# An antibody Fv against a bacterial pyrophosphokinase

The binder covers a patch of helix and loop where charged side chains surround a few exposed hydrophobic ones. This surface belongs to 2-amino-4-hydroxy-6-hydroxymethyldihydropteridine pyrophosphokinase, a folate biosynthesis enzyme, from Bacteroides graminisolvens.

Target sequence: MNTCIICLGSNDGREQNLQLARERLTEIYPSVRFSEAYLTAAEGLQNPSPFLNQVAVVHTRQTAHEVRATLKELEREAGRLPAHKQLEVIKLDADLLQFNDRVLKPADMQRSYVQRGMAQVMTNE

Starting Fv: VH: QITLKESGPTLVKPTQTLTLTCTFSGFSMSDDTQVVSWIRQPPGKALEWLASILNNDRKGYNPSLKSRLTVTKDTSKNQVVLTMTNMDPVDTATYYCARTTEPGIGYWGQGTLVTVSS VL: DIQMTQSPSSLSTSVGDRVTITCRASQDIEDDLAWYQQKPGKAPKLLIYDASSLESGVASRFSGSGSGTDFTFTISSLQPEDVATYFCQQTWAKVPTFGQGTKLEIK

Structure prediction before any mutation:
Amino acid sequence: MNTCIICLGSNDGREQNLQLARERLTEIYPSVRFSEAYLTAAEGLQNPSPFLNQVAVVHTRQTAHEVRATLKELEREAGRLPAHKQLEVIKLDADLLQFNDRVLKPADMQRSYVQRGMAQVMTNE
Amino acid sequence: QITLKESGPTLVKPTQTLTLTCTFSGFSMSDDTQVVSWIRQPPGKALEWLASILNNDRKGYNPSLKSRLTVTKDTSKNQVVLTMTNMDPVDTATYYCARTTEPGIGYWGQGTLVTVSS
Amino acid sequence: DIQMTQSPSSLSTSVGDRVTITCRASQDIEDDLAWYQQKPGKAPKLLIYDASSLESGVASRFSGSGSGTDFTFTISSLQPEDVATYFCQQTWAKVPTFGQGTKLEIK
Repeated sequence: MNTCIICLGSNDGREQNLQLARERLTEIYPSVRFSEAYLTAAEGLQNPSPFLNQVAVVHTRQTAHEVRATLKELEREAGRLPAHKQLEVIKLDADLLQFNDRVLKPADMQRSYVQRGMAQVMTNE
Repeated sequence: QITLKESGPTLVKPTQTLTLTCTFSGFSMSDDTQVVSWIRQPPGKALEWLASILNNDRKGYNPSLKSRLTVTKDTSKNQVVLTMTNMDPVDTATYYCARTTEPGIGYWGQGTLVTVSS
Repeated sequence: DIQMTQSPSSLSTSVGDRVTITCRASQDIEDDLAWYQQKPGKAPKLLIYDASSLESGVASRFSGSGSGTDFTFTISSLQPEDVATYFCQQTWAKVPTFGQGTKLEIK
């Protein structure tokens, strides 16, 4: 079984899209656990809309590639398109941050809301 | 059937303001998923993104050109309008409007060549 | 901005040949890359998105591969109607950027 740390984020339809993500991840990965959601200010963007962020941990037999493919499909289900980036609209980001001991997105792992979320979902492991 | 068509002047003098209209059919900007973009291609050179607009009037501009660009929409007429100020001969290009509701840019207008010359 | 570098700049080959065009990104863009065909005087046509996914209605002789910084576009058996300029586009960053293109001709 592989342990995956996932970060969900949205600045457009925040509650609806994170709810969709939680429901879909629960269907796909029965072991999934979620942190609380954290509202953060948009940083470095012209769009002032805040982000709602949430950390998830899943255990799966999938490879990192297969997990990323699943997360990309989840983003599409939320209506995410590459063109939305030009508008600074993020309907859903679903990023694989860590796969087992391998940190895939080290900058994202350093963010305070990620560290807080990880502490919540890794408690009682 | 989705179509887009660019209209406006084909010859502009340096320092003038260019106004281009994209008229489209087969979709509506009342849907919050529709993104219309303006993209140009100088003769023999790479495409360059200019601006994008969404149904809720959220807009994005290429930072290198932002001070010269304005994009607006008229949802009732199925139109998106690009304005570009202070035109220069280096701005000579084919200007396209496009719809981007898929991972790539799947629907393009035919393009209009705008020549900037005195 | 992310620079997209294509190779070769032009290519002349025979009907039925296998054609390979490469695109290199100046930074890791995962698989967020599209390939377009553009015939003279026409708008670009999307062929491939997400590095390897074939757009609906596009012939199966077209394919794409790669991830990270190095990407390949392939025509398995060149047809006369494939004479065009081909270019890549990264869709990873806020500002999309395009390759300069590869002009493909038939000998």

All structures and binding changes here are computed, not measured, and reflect how a predictive model rates each mutant's interface. Each mutant is made from the best design so far, called the template, and compared with it. Binder residues are labelled VH or VL, and unlabelled residues belong to the target. Numbering runs sequentially along each chain and follows no antibody scheme.

## The patch around Q86 and E88

VL K94L is predicted to weaken binding greatly. In the template, this CDR-L3 lysine lies against K85, Q86 and E88 and forms a salt bridge with E88. With leucine, the model cannot place the Fv reliably. The lost charge pairing is a likely cause, since leucine offers nothing to a carboxylate. The lysine stays.

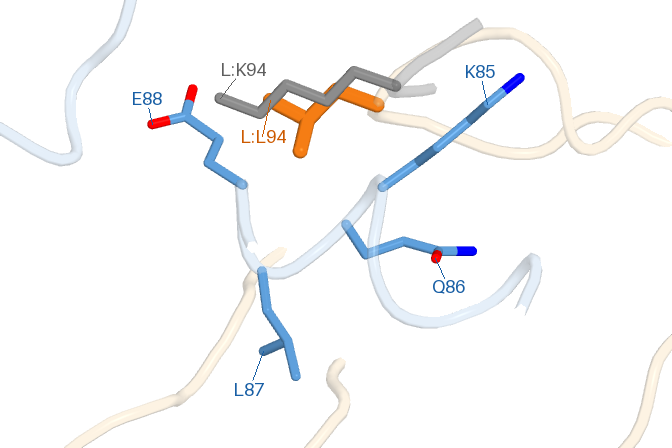
VL K94L beside target K85, Q86, L87 and E88, with the old side chain in gray, the new one in orange and target residues in blue. These views use one predicted model apiece and draw its polar contacts as dashes; the description keeps to bonds found in a majority of the models.

Our model estimates that VH S52R sharply diminishes binding. The small CDR-H2 serine hydrogen-bonds to Q86, which also rests against VH W49 and VL P96. The mutant has no dependable bound structure, suggesting that a long, charged side chain does not fit this enclosed site. The template is unchanged.

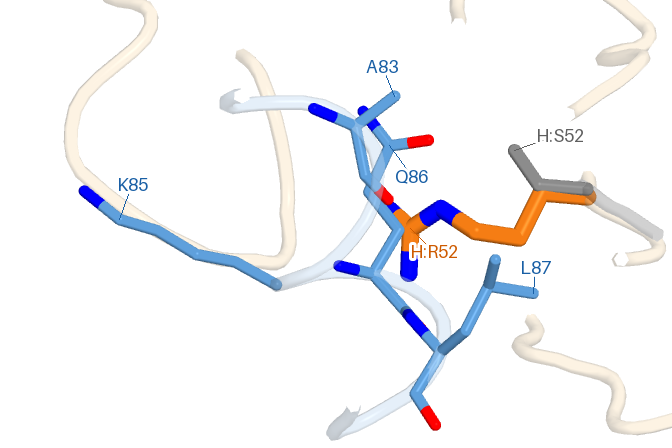
VH S52R laid onto the template's pose, with target A83, K85, Q86 and L87.

## The stretch from G79 to H84

In the model, the VL T91V mutant looks like neither a better nor a worse binder than the template. Valine resembles threonine in shape and preserves the contact between CDR-L3 and P82, so the hydroxyl seems dispensable. A salt bridge appears elsewhere, between VH D32 and K91, without evident benefit. The mutation is not kept.

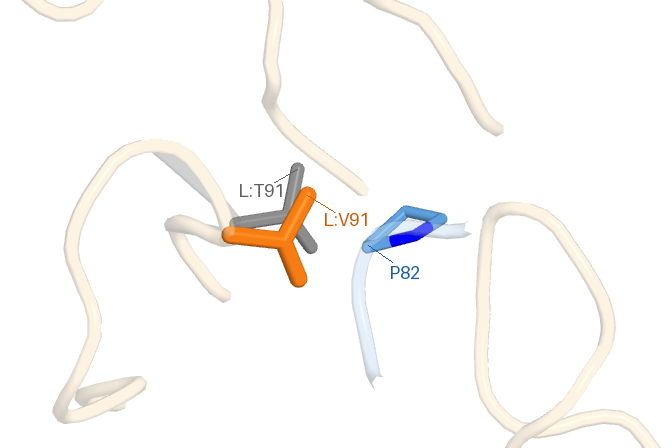
VL T91V next to target P82.

VH T33N+E102L improves predicted binding. The original CDR-H1 threonine only grazes L81 and H84, whereas asparagine lies against L81 and hydrogen-bonds to H84 and the backbone of G79. In CDR-H3, a glutamate that scarcely reaches L81 and P82 gives way to a leucine that packs against L81.

The amide plausibly reaches polar partners that threonine cannot, while leucine suits a hydrophobic neighbour better than a carboxylate does. Neither mutation is tested alone, so the gain belongs to the pair. This mutant becomes the template.

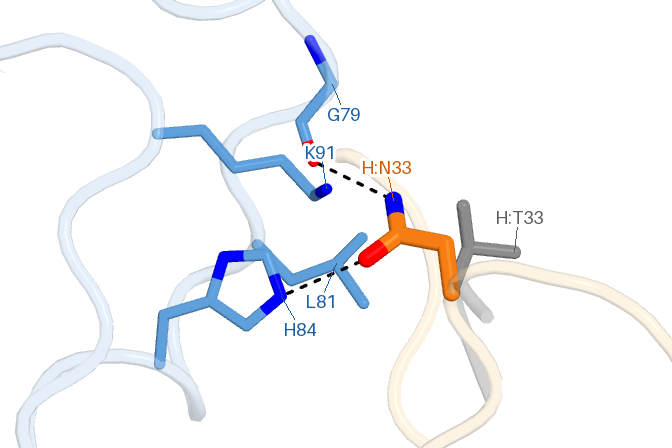
VH T33N among target G79, L81, H84 and K91.

Our model estimates that VH T100A boosts binding. The CDR-H3 threonine sits against A83, while alanine only brushes L81 and A83. Elsewhere, VL K94 gains contact with Q86. The local contacts do not explain the improvement, although a smaller side chain may let the surrounding loops settle more comfortably. The alanine is carried forward.

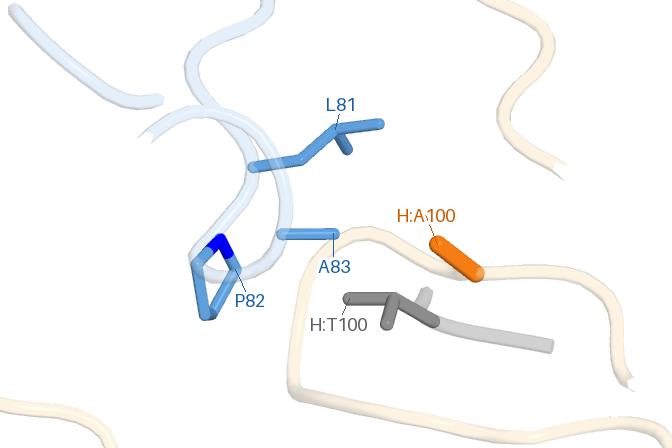
VH T100A near target L81, P82 and A83.

The VL T91S mutant looks about equal to the template in modelled binding. Serine lacks threonine's methyl group and makes only glancing contact with P82 and K85. Together with the valine result, this suggests that neither the hydroxyl nor close packing against P82 is essential here. Threonine remains.

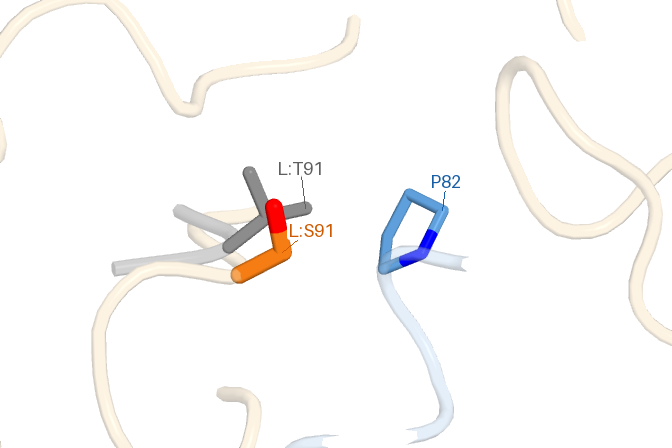
VL T91S next to target P82.

## The flanks at L87 and R76

VH K59A has no appreciable effect on predicted binding. This CDR-H2 position is at the margin of L87 as either lysine or alanine, so removing the long, charged side chain probably sacrifices little. The template keeps its lysine.

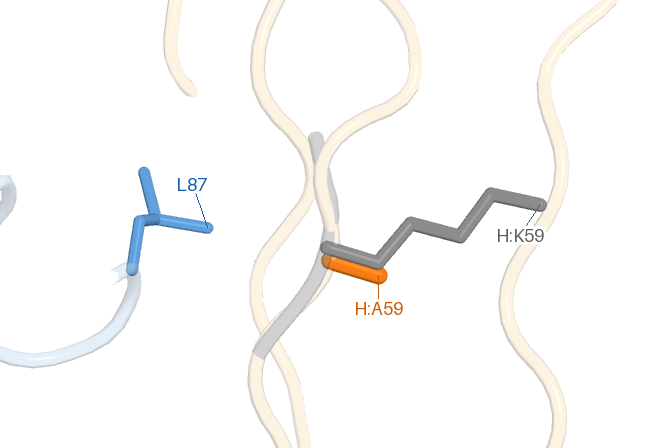
VH K59A near target L87.

By our model's estimate, VH P103D strengthens binding. The CDR-H3 proline has only a marginal contact with P82, but aspartate forms a salt bridge with R76. That arginine also gains a hydrogen bond to the VH L102 backbone and packs against VH L102 and VL Y49. In exchange, VL D50 loses its salt bridge with R76, and VH S52 loses contact with L87.

The fuller enclosure of R76 appears to outweigh these losses, and removing proline's backbone constraint may also help. The mutation joins the template.

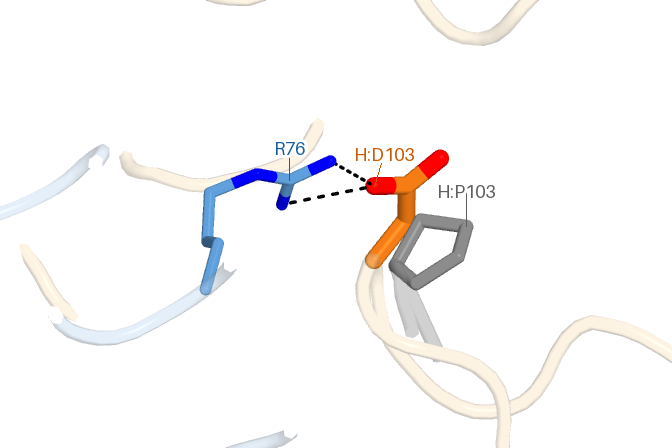
VH P103D beside target R76.

## The stretch from K85 to L87

The VL W92Y mutant is expected to bind no better and no worse than the template. This CDR-L3 residue hydrogen-bonds to K85 through its backbone, and tyrosine does the same, which probably explains why exchanging the aromatic rings matters little. Tryptophan is retained.

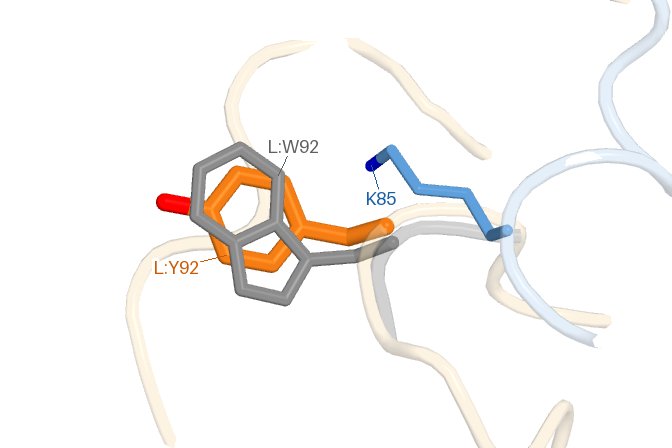
VL W92Y beside target K85.

VH S52K severely weakens predicted binding. Lysine replaces the serine that hydrogen-bonds to Q86 and, as with arginine, the model finds no convincing placement for the Fv. Both replacements are long and positive, so the effects of bulk, charge and the missing hydroxyl cannot be separated. Serine stays.

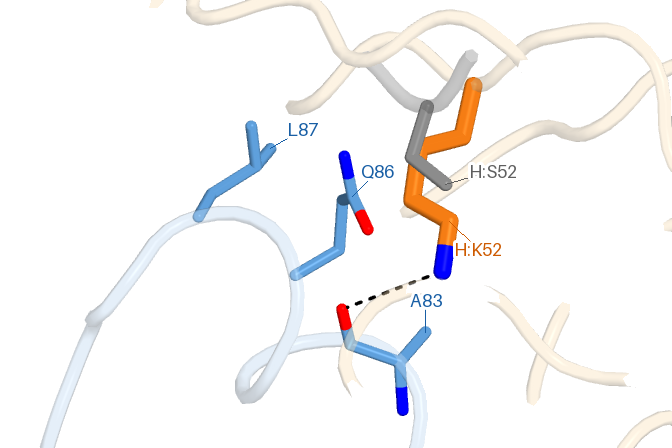
VH S52K with target A83, Q86 and L87.

Our model estimates that VH K59P leaves binding essentially unchanged. Proline, like lysine and alanine, only skims L87. Tolerance of such different residues suggests that this side chain contributes little to the interface. The mutation is not adopted.

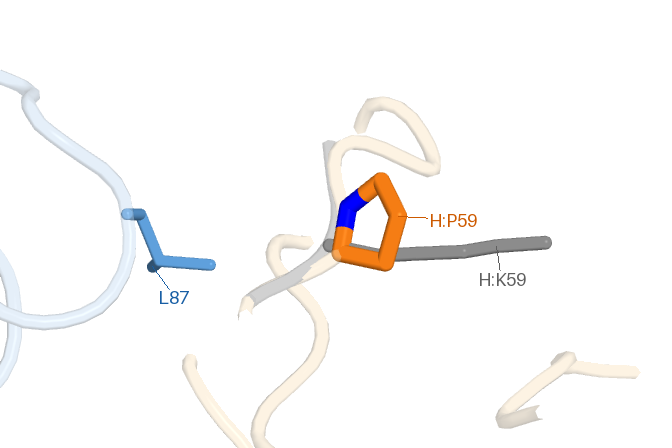
VH K59P near target L87.

## The VH loops and the rim

Computationally, the VH D31S mutant looks on a par with the template. Neither aspartate nor serine at this CDR-H1 position holds a steady contact with the target. The neighbouring VH D32 gains a salt bridge with K91, again without apparent advantage, and the template stands.

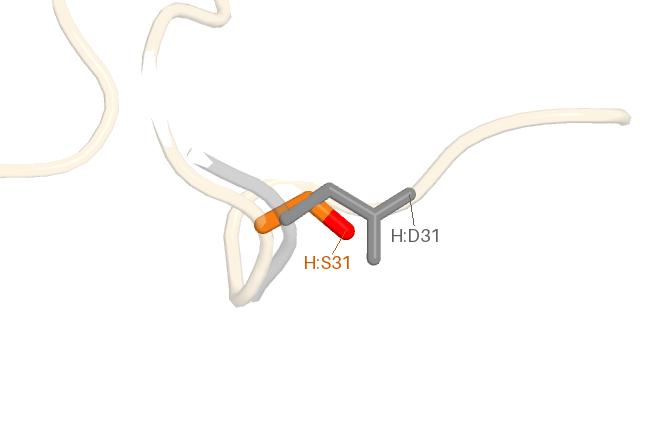
VH D31S, with no target residue close enough to be drawn.

VH D31G+I105L is predicted to have no clear effect on binding. These positions, in CDR-H1 and CDR-H3, lack persistent target contacts before and after mutation. Elsewhere, VH V35 loses contact with A83 and VH W49 loses its hydrogen bond to Q86. The contacts do not show why these losses are tolerated. Neither mutation is kept.

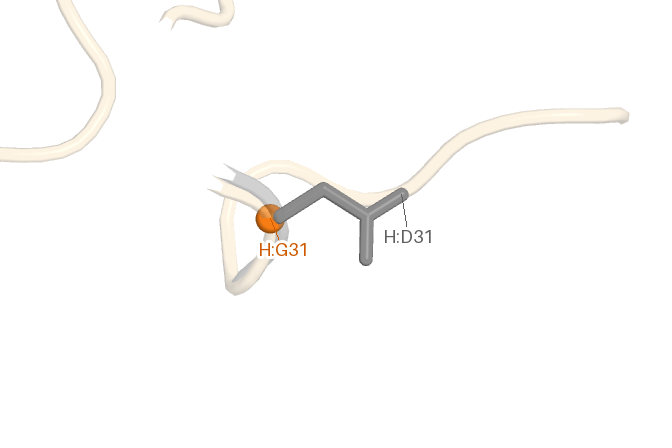
VH D31G, with no target residue within drawing distance.

Our model estimates that VH D32P+L54N does not change binding appreciably. In CDR-H1, proline gives up the aspartate's faint contact with K91, while in CDR-H2 asparagine rests against L87 as leucine does. VH N33 trades packing against K91 for G79, VH R58 gains contact with V89, and VL K94 hydrogen-bonds to Q46. These shifts may be minor or may offset one another, and the pair is set aside.

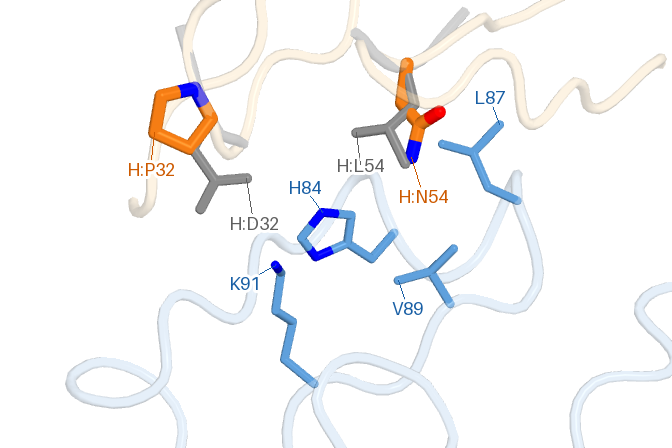
VH D32P+L54N with target H84, L87, V89 and K91.

## The whole interface

The best design carries VH T33N+T100A+E102L+P103D with an unchanged VL, and is predicted to bind far better than the starting Fv, with a confidently modelled interface.

Final Fv: VH: QITLKESGPTLVKPTQTLTLTCTFSGFSMSDDNQVVSWIRQPPGKALEWLASILNNDRKGYNPSLKSRLTVTKDTSKNQVVLTMTNMDPVDTATYYCARATLDGIGYWGQGTLVTVSS VL: DIQMTQSPSSLSTSVGDRVTITCRASQDIEDDLAWYQQKPGKAPKLLIYDASSLESGVASRFSGSGSGTDFTFTISSLQPEDVATYFCQQTWAKVPTFGQGTKLEIK

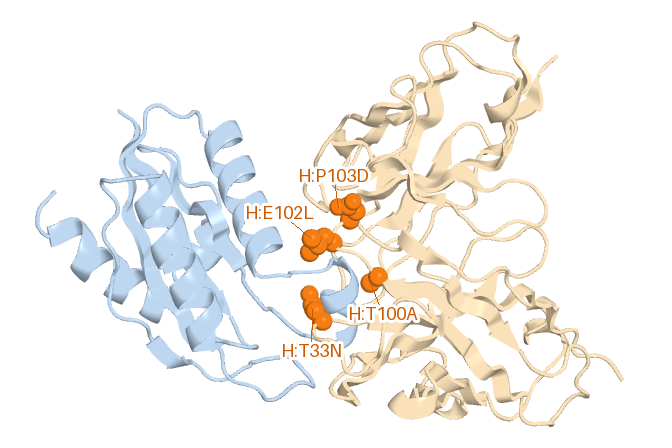
The final complex, with the target in pale blue, the binder in pale orange and side chains that differ from the start as orange spheres.

The predictions favor a binder that covers the target's exposed leucines and complements the charges around them. In the final model, VH V35, VH L54 and VH L102 supply hydrophobic contact across L81, A83 and L87. Acidic side chains meet the basic ones: VH D103 pairs with R76, VL D31, VL D32 and VL D50 with K72, and VL E30 with K105, although these VL residues are untested by mutation. VL K94 and VH R58 provide positive charge opposite E88.

Near L81, the favored combination is a hydrogen-bonding amide at VH 33 with a hydrophobic side chain at VH 102, plus a small alanine at VH 100. Beside Q86, the model prefers serine at VH 52. The changes to avoid are long, basic side chains at that position and a hydrophobic replacement such as leucine for VL K94. The substitutions tried at VH 31, VH 59, VL 91 and VL 92 make little predicted difference.